Biochemist: The target is an ABM domain-containing protein from Actinomycetes: MPYFVEFVHYRTDLPEDRLVALRSAAILAVRDAHPDLLSVPALSRGEDGSWTDVWIYRTQEAAEKANAGAGDIPEFTAFAGALSGVEITAGHMPESAVSPL

The starting nanobody, numbered sequentially along its chain, is: QVQLVESGGGLVQPGGSLRLSCAASGFLFFLYTMNWYRQVPGQGLEWVTSIDHDGDTEYADSVKGRFTVSRDNPKSTVSLQMNSLKPEDTGVYYCMAEEINDPDNVHWGQGTQVTVSS

The predicted pose of the binder on its target:
Amino acid sequence: MPYFVEFVHYRTDLPEDRLVALRSAAILAVRDAHPDLLSVPALSRGEDGSWTDVWIYRTQEAAEKANAGAGDIPEFTAFAGALSGVEITAGHMPESAVSPL
Amino acid sequence: QVQLVESGGGLVQPGGSLRLSCAASGFLFFLYTMNWYRQVPGQGLEWVTSIDHDGDTEYADSVKGRFTVSRDNPKSTVSLQMNSLKPEDTGVYYCMAEEINDPDNVHWGQGTQVTVSS
């Protein structure tokens, strides 16, 4: 079964270190509640100052469940509440496309 | 692949009730203020009601006391209970989502028809 990858695009007024700290806490809390969140391997800032955040789930259904329940996770609401212009694009990743980092 | 899909419209007699539902997918529902608008024949698009991310509601004067909006964040749905319906409530009802931190980031449904007639 292919993994499901969400590319989450957003902007924030937070300093980078605050964004990363809130994100780290949100990742741990979401993974604790939704163990099919497999990996959150990349956070990238574009030249226009926007961010691309990569979240990988075992299945599309797992991502949908996690997104529907996200508002009940205080660490995630603290993180996501500091973001604006949040857009998600997504796709299926063949399991064989995983590379070590 | 943002989707907002309205349902629950139909034909009802004056004084009757309907419950509309809007199912959302493809975005983080809890970050959005949810709205109902309606297109009444011969009039422009009219705001009906809003429910923000905290559950606070607002209503147009024409529906206050008759309509109740609610949201269910785990199910990513917003509902509109419409009671004491009048012929002037006839129209196409649209669900609209507006991001709380970016009011230009909006999504619209395709609408559901409500007809109030004898």

Structural biologist: All structures and binding effects here are computed rather than measured, and they may be mistaken.

Biochemist: Is binding to the target enhanced by the L28F variant?

Structural biologist: No, it is predicted to be diminished. In the binder's CDR1, Leu28 rests against target Asn67, Phe76 and Ile88. The larger ring leaves Asn67 and adds the nonpolar Val8, Ala80 and Val86, but binder Phe30 loses target Ala70 and Ala80. The gain may come at its neighbour's expense.

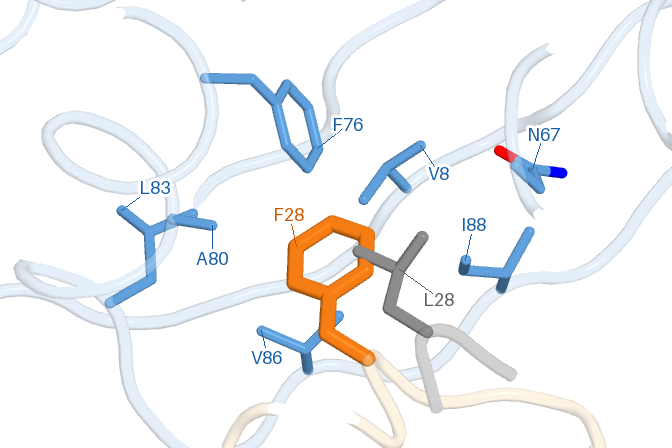
L28F near target Phe76, Val86 and Ile88, with the old side chain gray, the new one orange and target residues blue. Only one of the repeated predictions is pictured each time, with dashes for its possible hydrogen bonds; only those that persist from model to model count as bonds in the text.

Biochemist: Should I expect E99D to boost binding?

Structural biologist: No, expect a decline. Glu99, in CDR3, lies against the target loop at Ser84 and Gly85 and hydrogen-bonds to the backbone of Gly85 and Val86. The shorter aspartate keeps only the Gly85 bond, so reach may matter in this setting.

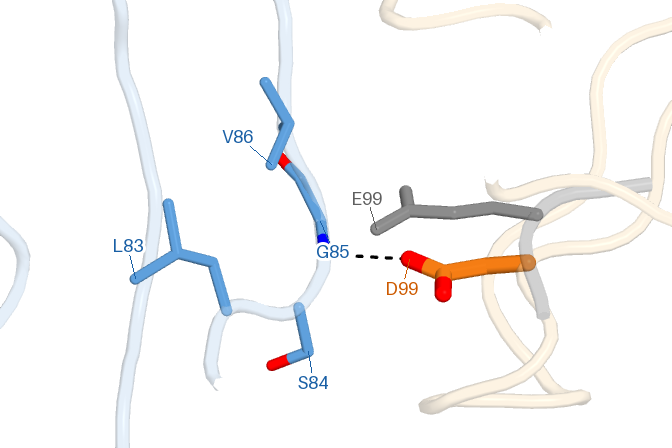
E99D beside target Ser84, Gly85 and Val86.

Biochemist: Does F30I+E99H improve binding, or is it a liability?

Structural biologist: It's a serious predicted liability, with no reliable docking arrangement. Binder Phe30 normally covers target Ala70, Gly71, Phe76, Thr77 and Ala80, a largely helical patch where small residues leave room for a flat ring. Losing that ring or the binder's Glu99 hydrogen bonds could be responsible.

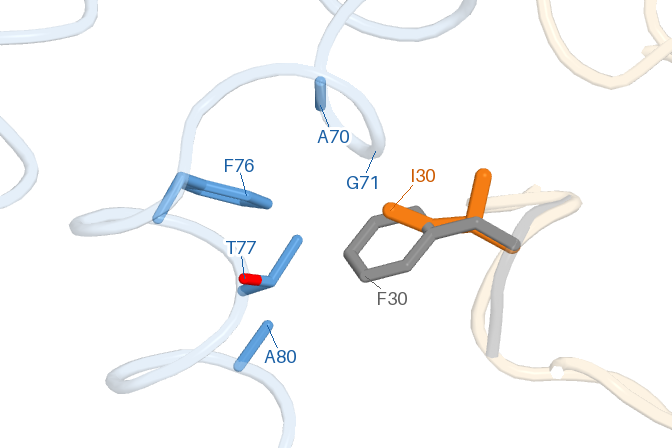
F30I laid onto the earlier pose, near target Gly71, Phe76 and Ala80.

Biochemist: Is L28S+Y32W likely to strengthen binding?

Structural biologist: No, it probably weakens it greatly, and the complex becomes uncertain. Serine removes the greasy side chain facing target Phe76 and Ile88, while tryptophan enlarges a CDR1 residue that only grazes target Val86. I can't separate their effects.

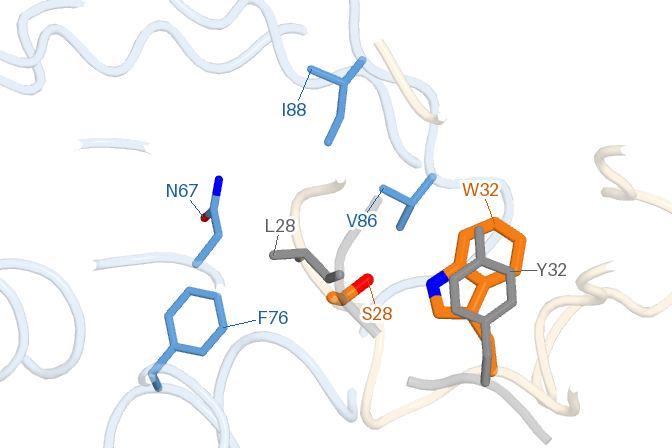
L28S+Y32W with target Phe76, Val86 and Ile88.

Biochemist: Does the Y32P+E99Y variant enhance binding?

Structural biologist: No, predicted binding is sharply diminished, with no dependable pose. Proline could distort CDR1, and tyrosine replaces the carboxylate that bonds to the target backbone with a bulky ring.

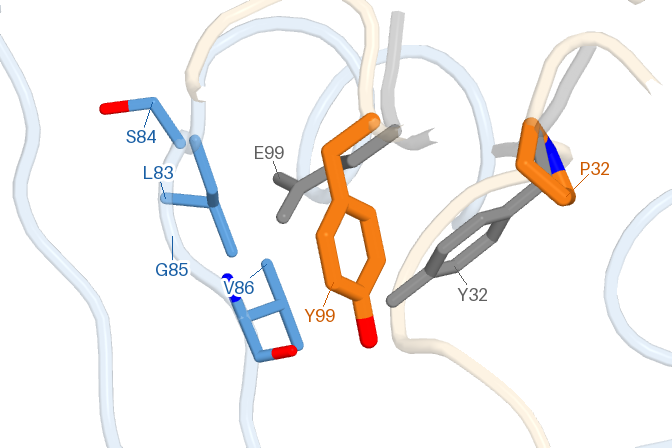
Y32P+E99Y laid onto the earlier pose, by target Ser84, Gly85 and Val86.

Biochemist: Should I expect a boost from D102T?

Structural biologist: No, expect a steep decline, again without a trustworthy pose. Asp102 in CDR3 touches just Gly85 on the target, which hardly explains so large an effect. Perhaps it helps shape its own loop.

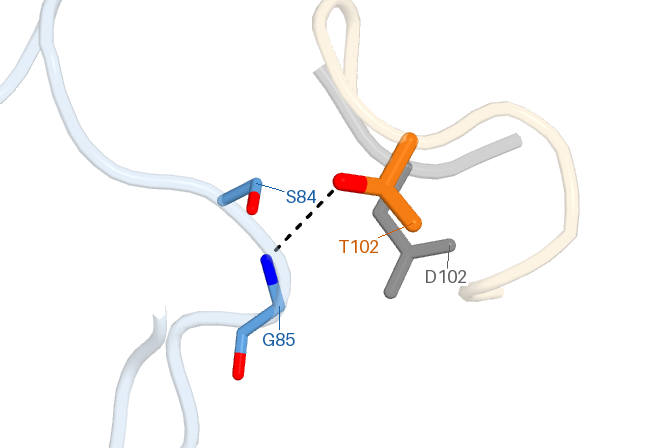
D102T near target Ser84 and Gly85.

Biochemist: Is N105H an improvement or a liability?

Structural biologist: It improves predicted binding. This CDR3 position trades a hydrogen bond to the backbone of target Val86 for contact with Glu87, on the adjoining strand. A polar ring that can donate hydrogen bonds plausibly suits that acidic neighbour. This becomes the best design so far.

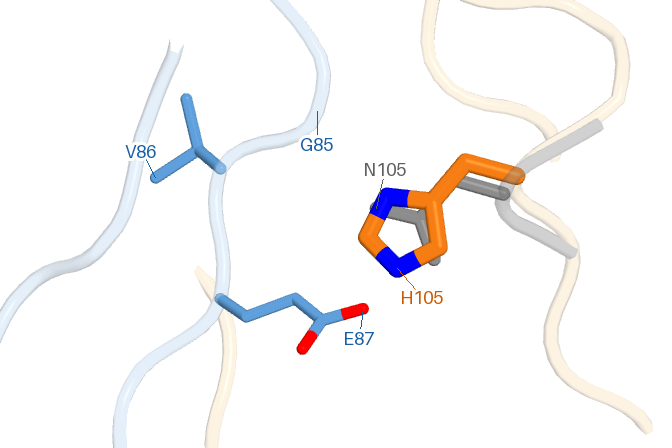
N105H beside target Val86 and Glu87.

Biochemist: On that background, is L28F+Y32N+P103K likely to strengthen binding?

Structural biologist: Yes, likely. Binder Phe28 gives up target Asn67, keeps Phe76 and adds Ala80, Val86 and Ile88. Binder Gln1 and Gly26 form backbone hydrogen bonds with target Ile88, and binder Val2 meets target Glu87. Neither Asn32 nor CDR3's Lys103 touches the target consistently. Since L28F alone hurts the starting design, context seems to matter, and no single swap earns the credit. All three carry forward.

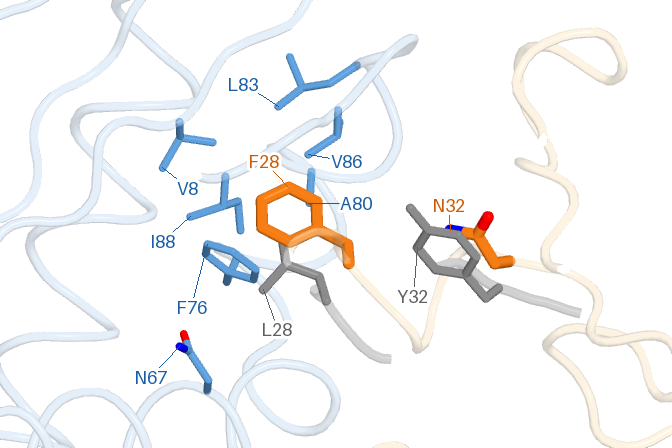
L28F and Y32N near target Phe76, Ala80, Val86 and Ile88.

Biochemist: Is binding enhanced by adding L31M+E99D?

Structural biologist: Yes, enhanced, according to the prediction. In CDR1, Met31 keeps leucine's contact with target Ala80 but loses Gly81, and binder Phe30 regains Ala80. Asp99 holds target Ser84 and the Gly85 bond while dropping the Val86 bond. Flexible methionine may let Phe30 settle, though the swaps aren't separated here. Both join the best design so far.

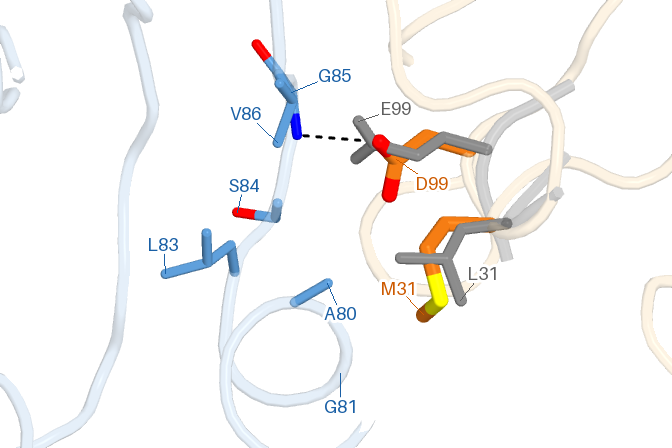
L31M+E99D with target Ala80, Gly81, Ser84 and Gly85.

Biochemist: Should I expect G26L+F30H+N101T to boost binding?

Structural biologist: No, expect a severe decline, with no convincing placement on the target. Three contact points change together: CDR1's Gly26, bonded to target Ile88; the Phe30 ring, which becomes smaller and more polar; and CDR3's Asn101, which hydrogen-bonds to the backbone of target Gly81 and Leu83.

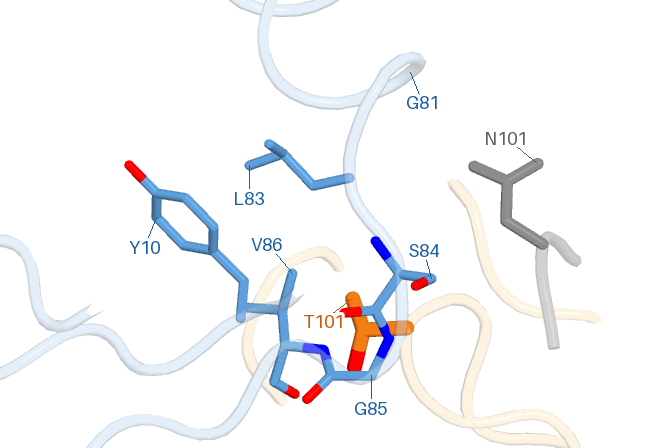
N101T laid onto the earlier pose, near target Gly81, Leu83 and Ser84.

Biochemist: Does F30Y improve binding, or is it a liability?

Structural biologist: It's a liability in the prediction. Tyrosine still covers target Gly71, Phe76 and Ala80 but loses Thr77. The added hydroxyl gains no hydrogen bond and may shift the ring on this mostly nonpolar surface.

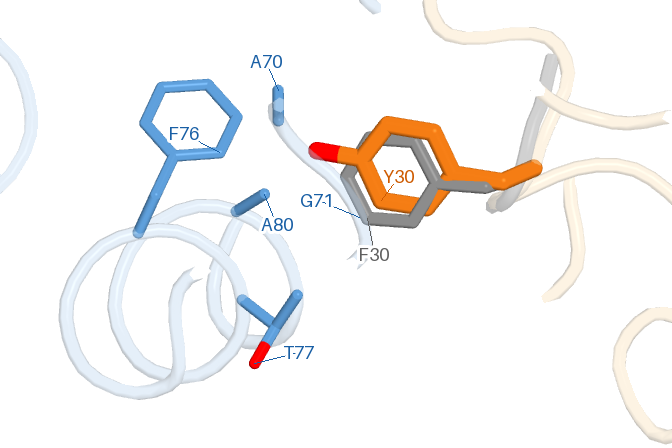
F30Y against target Gly71, Phe76, Thr77 and Ala80.

Biochemist: Is F27L+F30W likely to strengthen binding?

Structural biologist: No, it probably weakens it. Binder Trp30 touches the same target residues as phenylalanine, and CDR1's position 27 only brushes target Val86 and Ile88 either way. The contacts don't account for the decline.

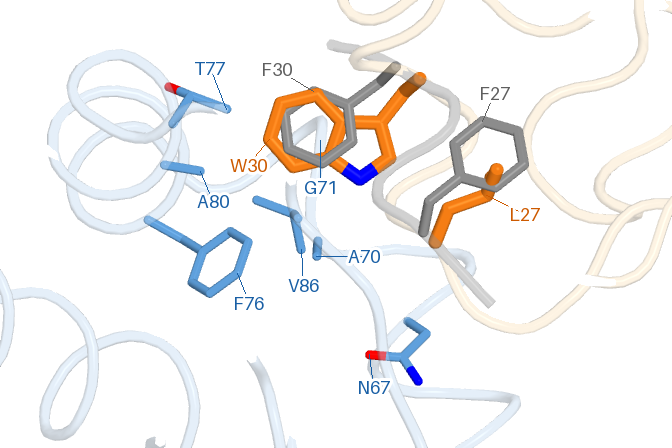
F27L+F30W near target Phe76, Thr77, Ala80 and Val86.

Biochemist: Is binding enhanced by the G26Y variant?

Structural biologist: No, it is predicted to be greatly diminished. Tyrosine hydrogen-bonds to target Gln60, but the backbone bond to Ile88 disappears, as does binder Val2's contact with target Glu87. Glycine may allow a backbone shape or close approach that other residues make difficult.

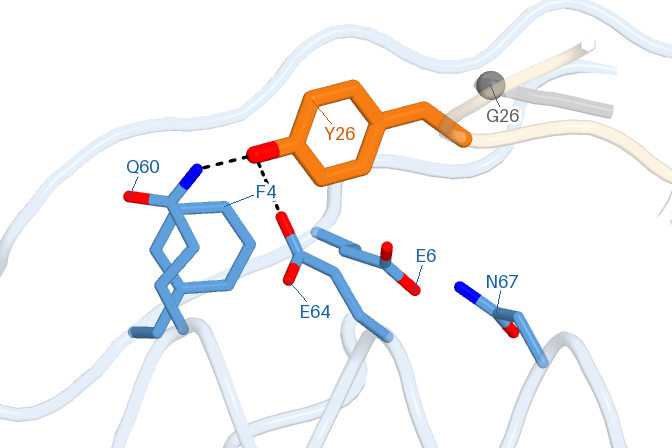
G26Y, with the old binder laid onto the new pose, near target Gln60, Glu64 and Asn67.

Biochemist: Should I expect N101Y to boost binding?

Structural biologist: No, expect a large decline. Binder Asn101 bonds to the backbone of target Gly81 and Leu83, where a helix ends, and lies against Ser84. Tyrosine merely touches Gly81, and binder Asp99 loses its hold on target Ser84 and Gly85. A compact amide seems better suited to this exposed backbone.

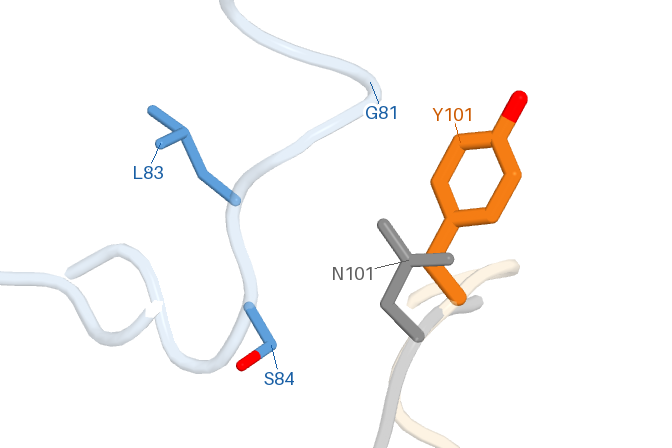
N101Y beside target Gly81, Leu83 and Ser84.

Biochemist: Does G26K+D102T help binding, or is it a liability?

Structural biologist: It's a major predicted liability. Binder Lys26 keeps the backbone bond to target Ile88, and Thr102 skims target Ser84 just as aspartate does, so contacts offer no explanation. Both positions also fare badly in single swaps, perhaps through loop shape.

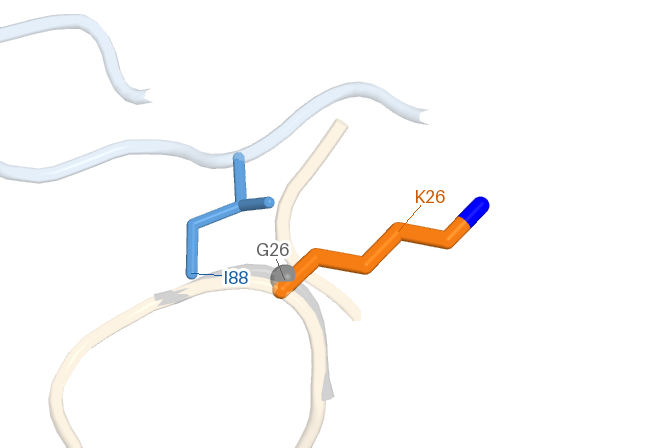
G26K next to target Ile88.

Biochemist: Is G26A+F27I+F28S likely to strengthen binding?

Structural biologist: No, it probably weakens it drastically, leaving no credible pose. Besides replacing the glycine and its aromatic neighbour, this candidate removes the ring that nestles among target Phe76, Ala80, Val86 and Ile88. Small, polar serine seems a poor substitute there.

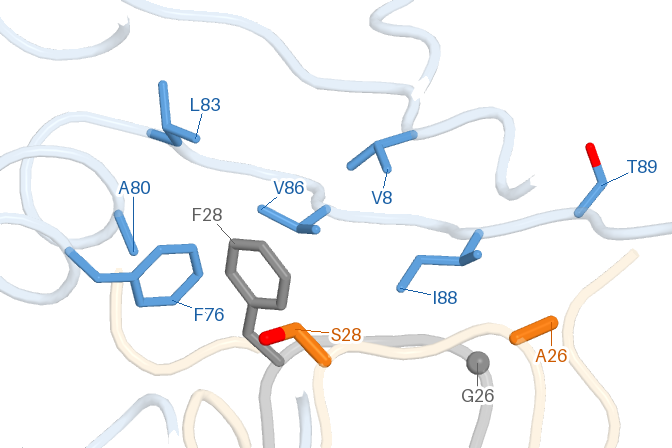
G26A and F28S near target Phe76, Val86 and Ile88.

Biochemist: Does the N101S variant enhance binding?

Structural biologist: No, computed binding is strongly diminished. Serine retains the bond to target Leu83 and the contact with Ser84, but loses the Gly81 bond. Being polar apparently isn't enough: asparagine's amide can bridge both backbone sites.

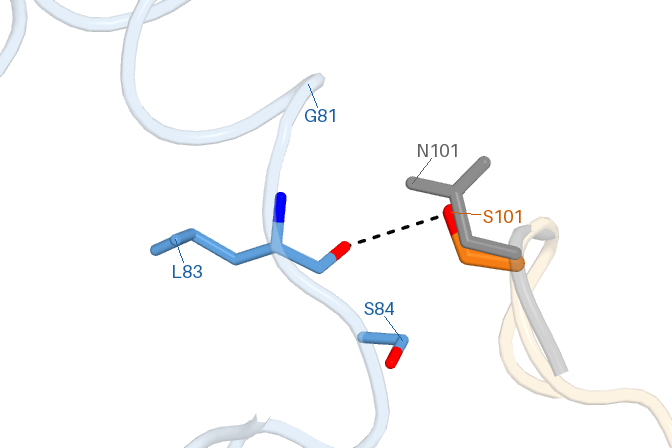
N101S with target Gly81, Leu83 and Ser84.

Biochemist: Should I expect a boost from G26R+F30Y?

Structural biologist: No, expect a marked decline. Binder Arg26 preserves the bond to target Ile88, and binder His107 gains one to target Glu87. But Tyr30 keeps only target Phe76, leaving Gly71, Thr77 and Ala80. That lost coverage may contribute, alongside the missing glycine.

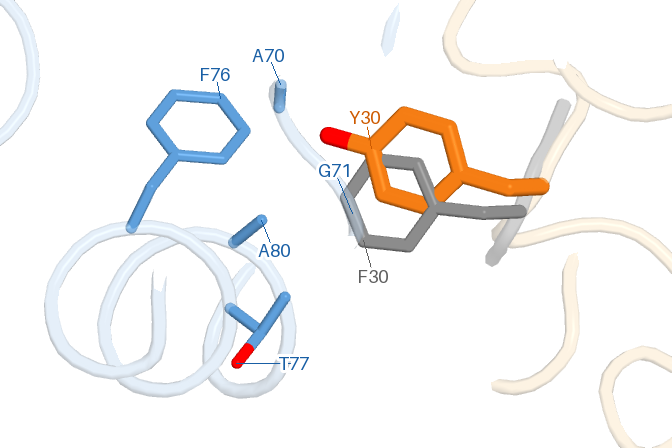
F30Y near target Gly71, Phe76, Thr77 and Ala80.

Biochemist: Does G26A+F27Y improve binding, or is it a liability?

Structural biologist: It's a severe predicted liability, and the docking is unresolved. The swaps add only a methyl group at the glycine bonded to target Ile88 and a hydroxyl on a peripheral ring. I suspect the former, since every candidate lacking Gly26 does badly, but this pair doesn't isolate it.

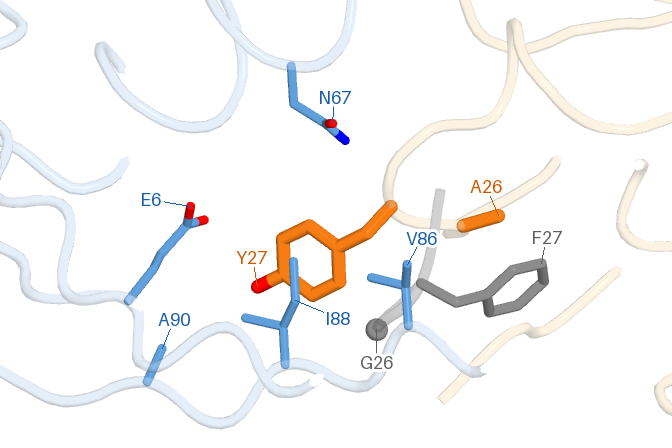
G26A+F27Y near target Val86 and Ile88.

Biochemist: Which design is best overall?

Structural biologist: The one carrying L28F+L31M+Y32N+E99D+P103K+N105H. It is predicted to bind far better than the start, with a confidently modelled interface: QVQLVESGGGLVQPGGSLRLSCAASGFFFFMNTMNWYRQVPGQGLEWVTSIDHDGDTEYADSVKGRFTVSRDNPKSTVSLQMNSLKPEDTGVYYCMAEDINDKDHVHWGQGTQVTVSS

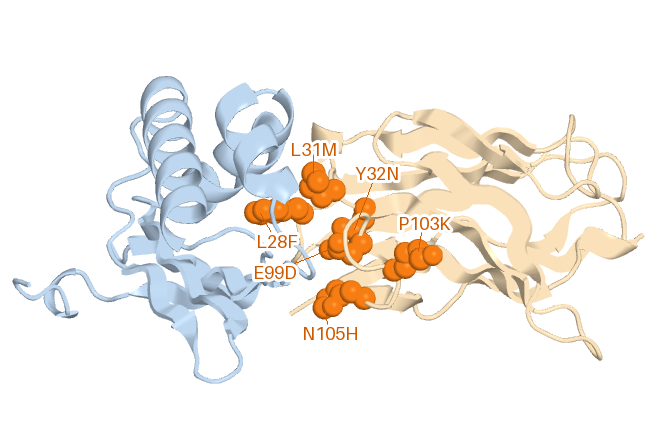
The whole final complex, with the target pale blue, the binder pale orange and side chains that differ from the start as orange spheres.

Biochemist: What does this target want from a binder?

Structural biologist: The predictions favor nonpolar CDR1 side chains against its helical face and neighbouring strand. Binder Phe30 covers target Gly71, Phe76, Thr77 and Ala80, Phe28 sits among Phe76, Ala80, Val86 and Ile88, and Met31 touches Ala80. They favor glycine at binder position 26, which joins Gln1 in backbone bonding to target Ile88.

In CDR3 they favor polar groups: Asn101 for the target's Gly81 and Leu83 backbone, a carboxylate at 99 for its Gly85, and His105, which in the final model both touches and hydrogen-bonds to its Glu87. Phe28 and Asp99 appear in improved designs only alongside other swaps, so their value may depend on context.

The predictions argue against replacing binder Gly26, Phe30 or Asn101, even with similar residues, against serine at 28 or rings at 99 in the combinations tried, and against threonine at 102, despite that position's scant contact.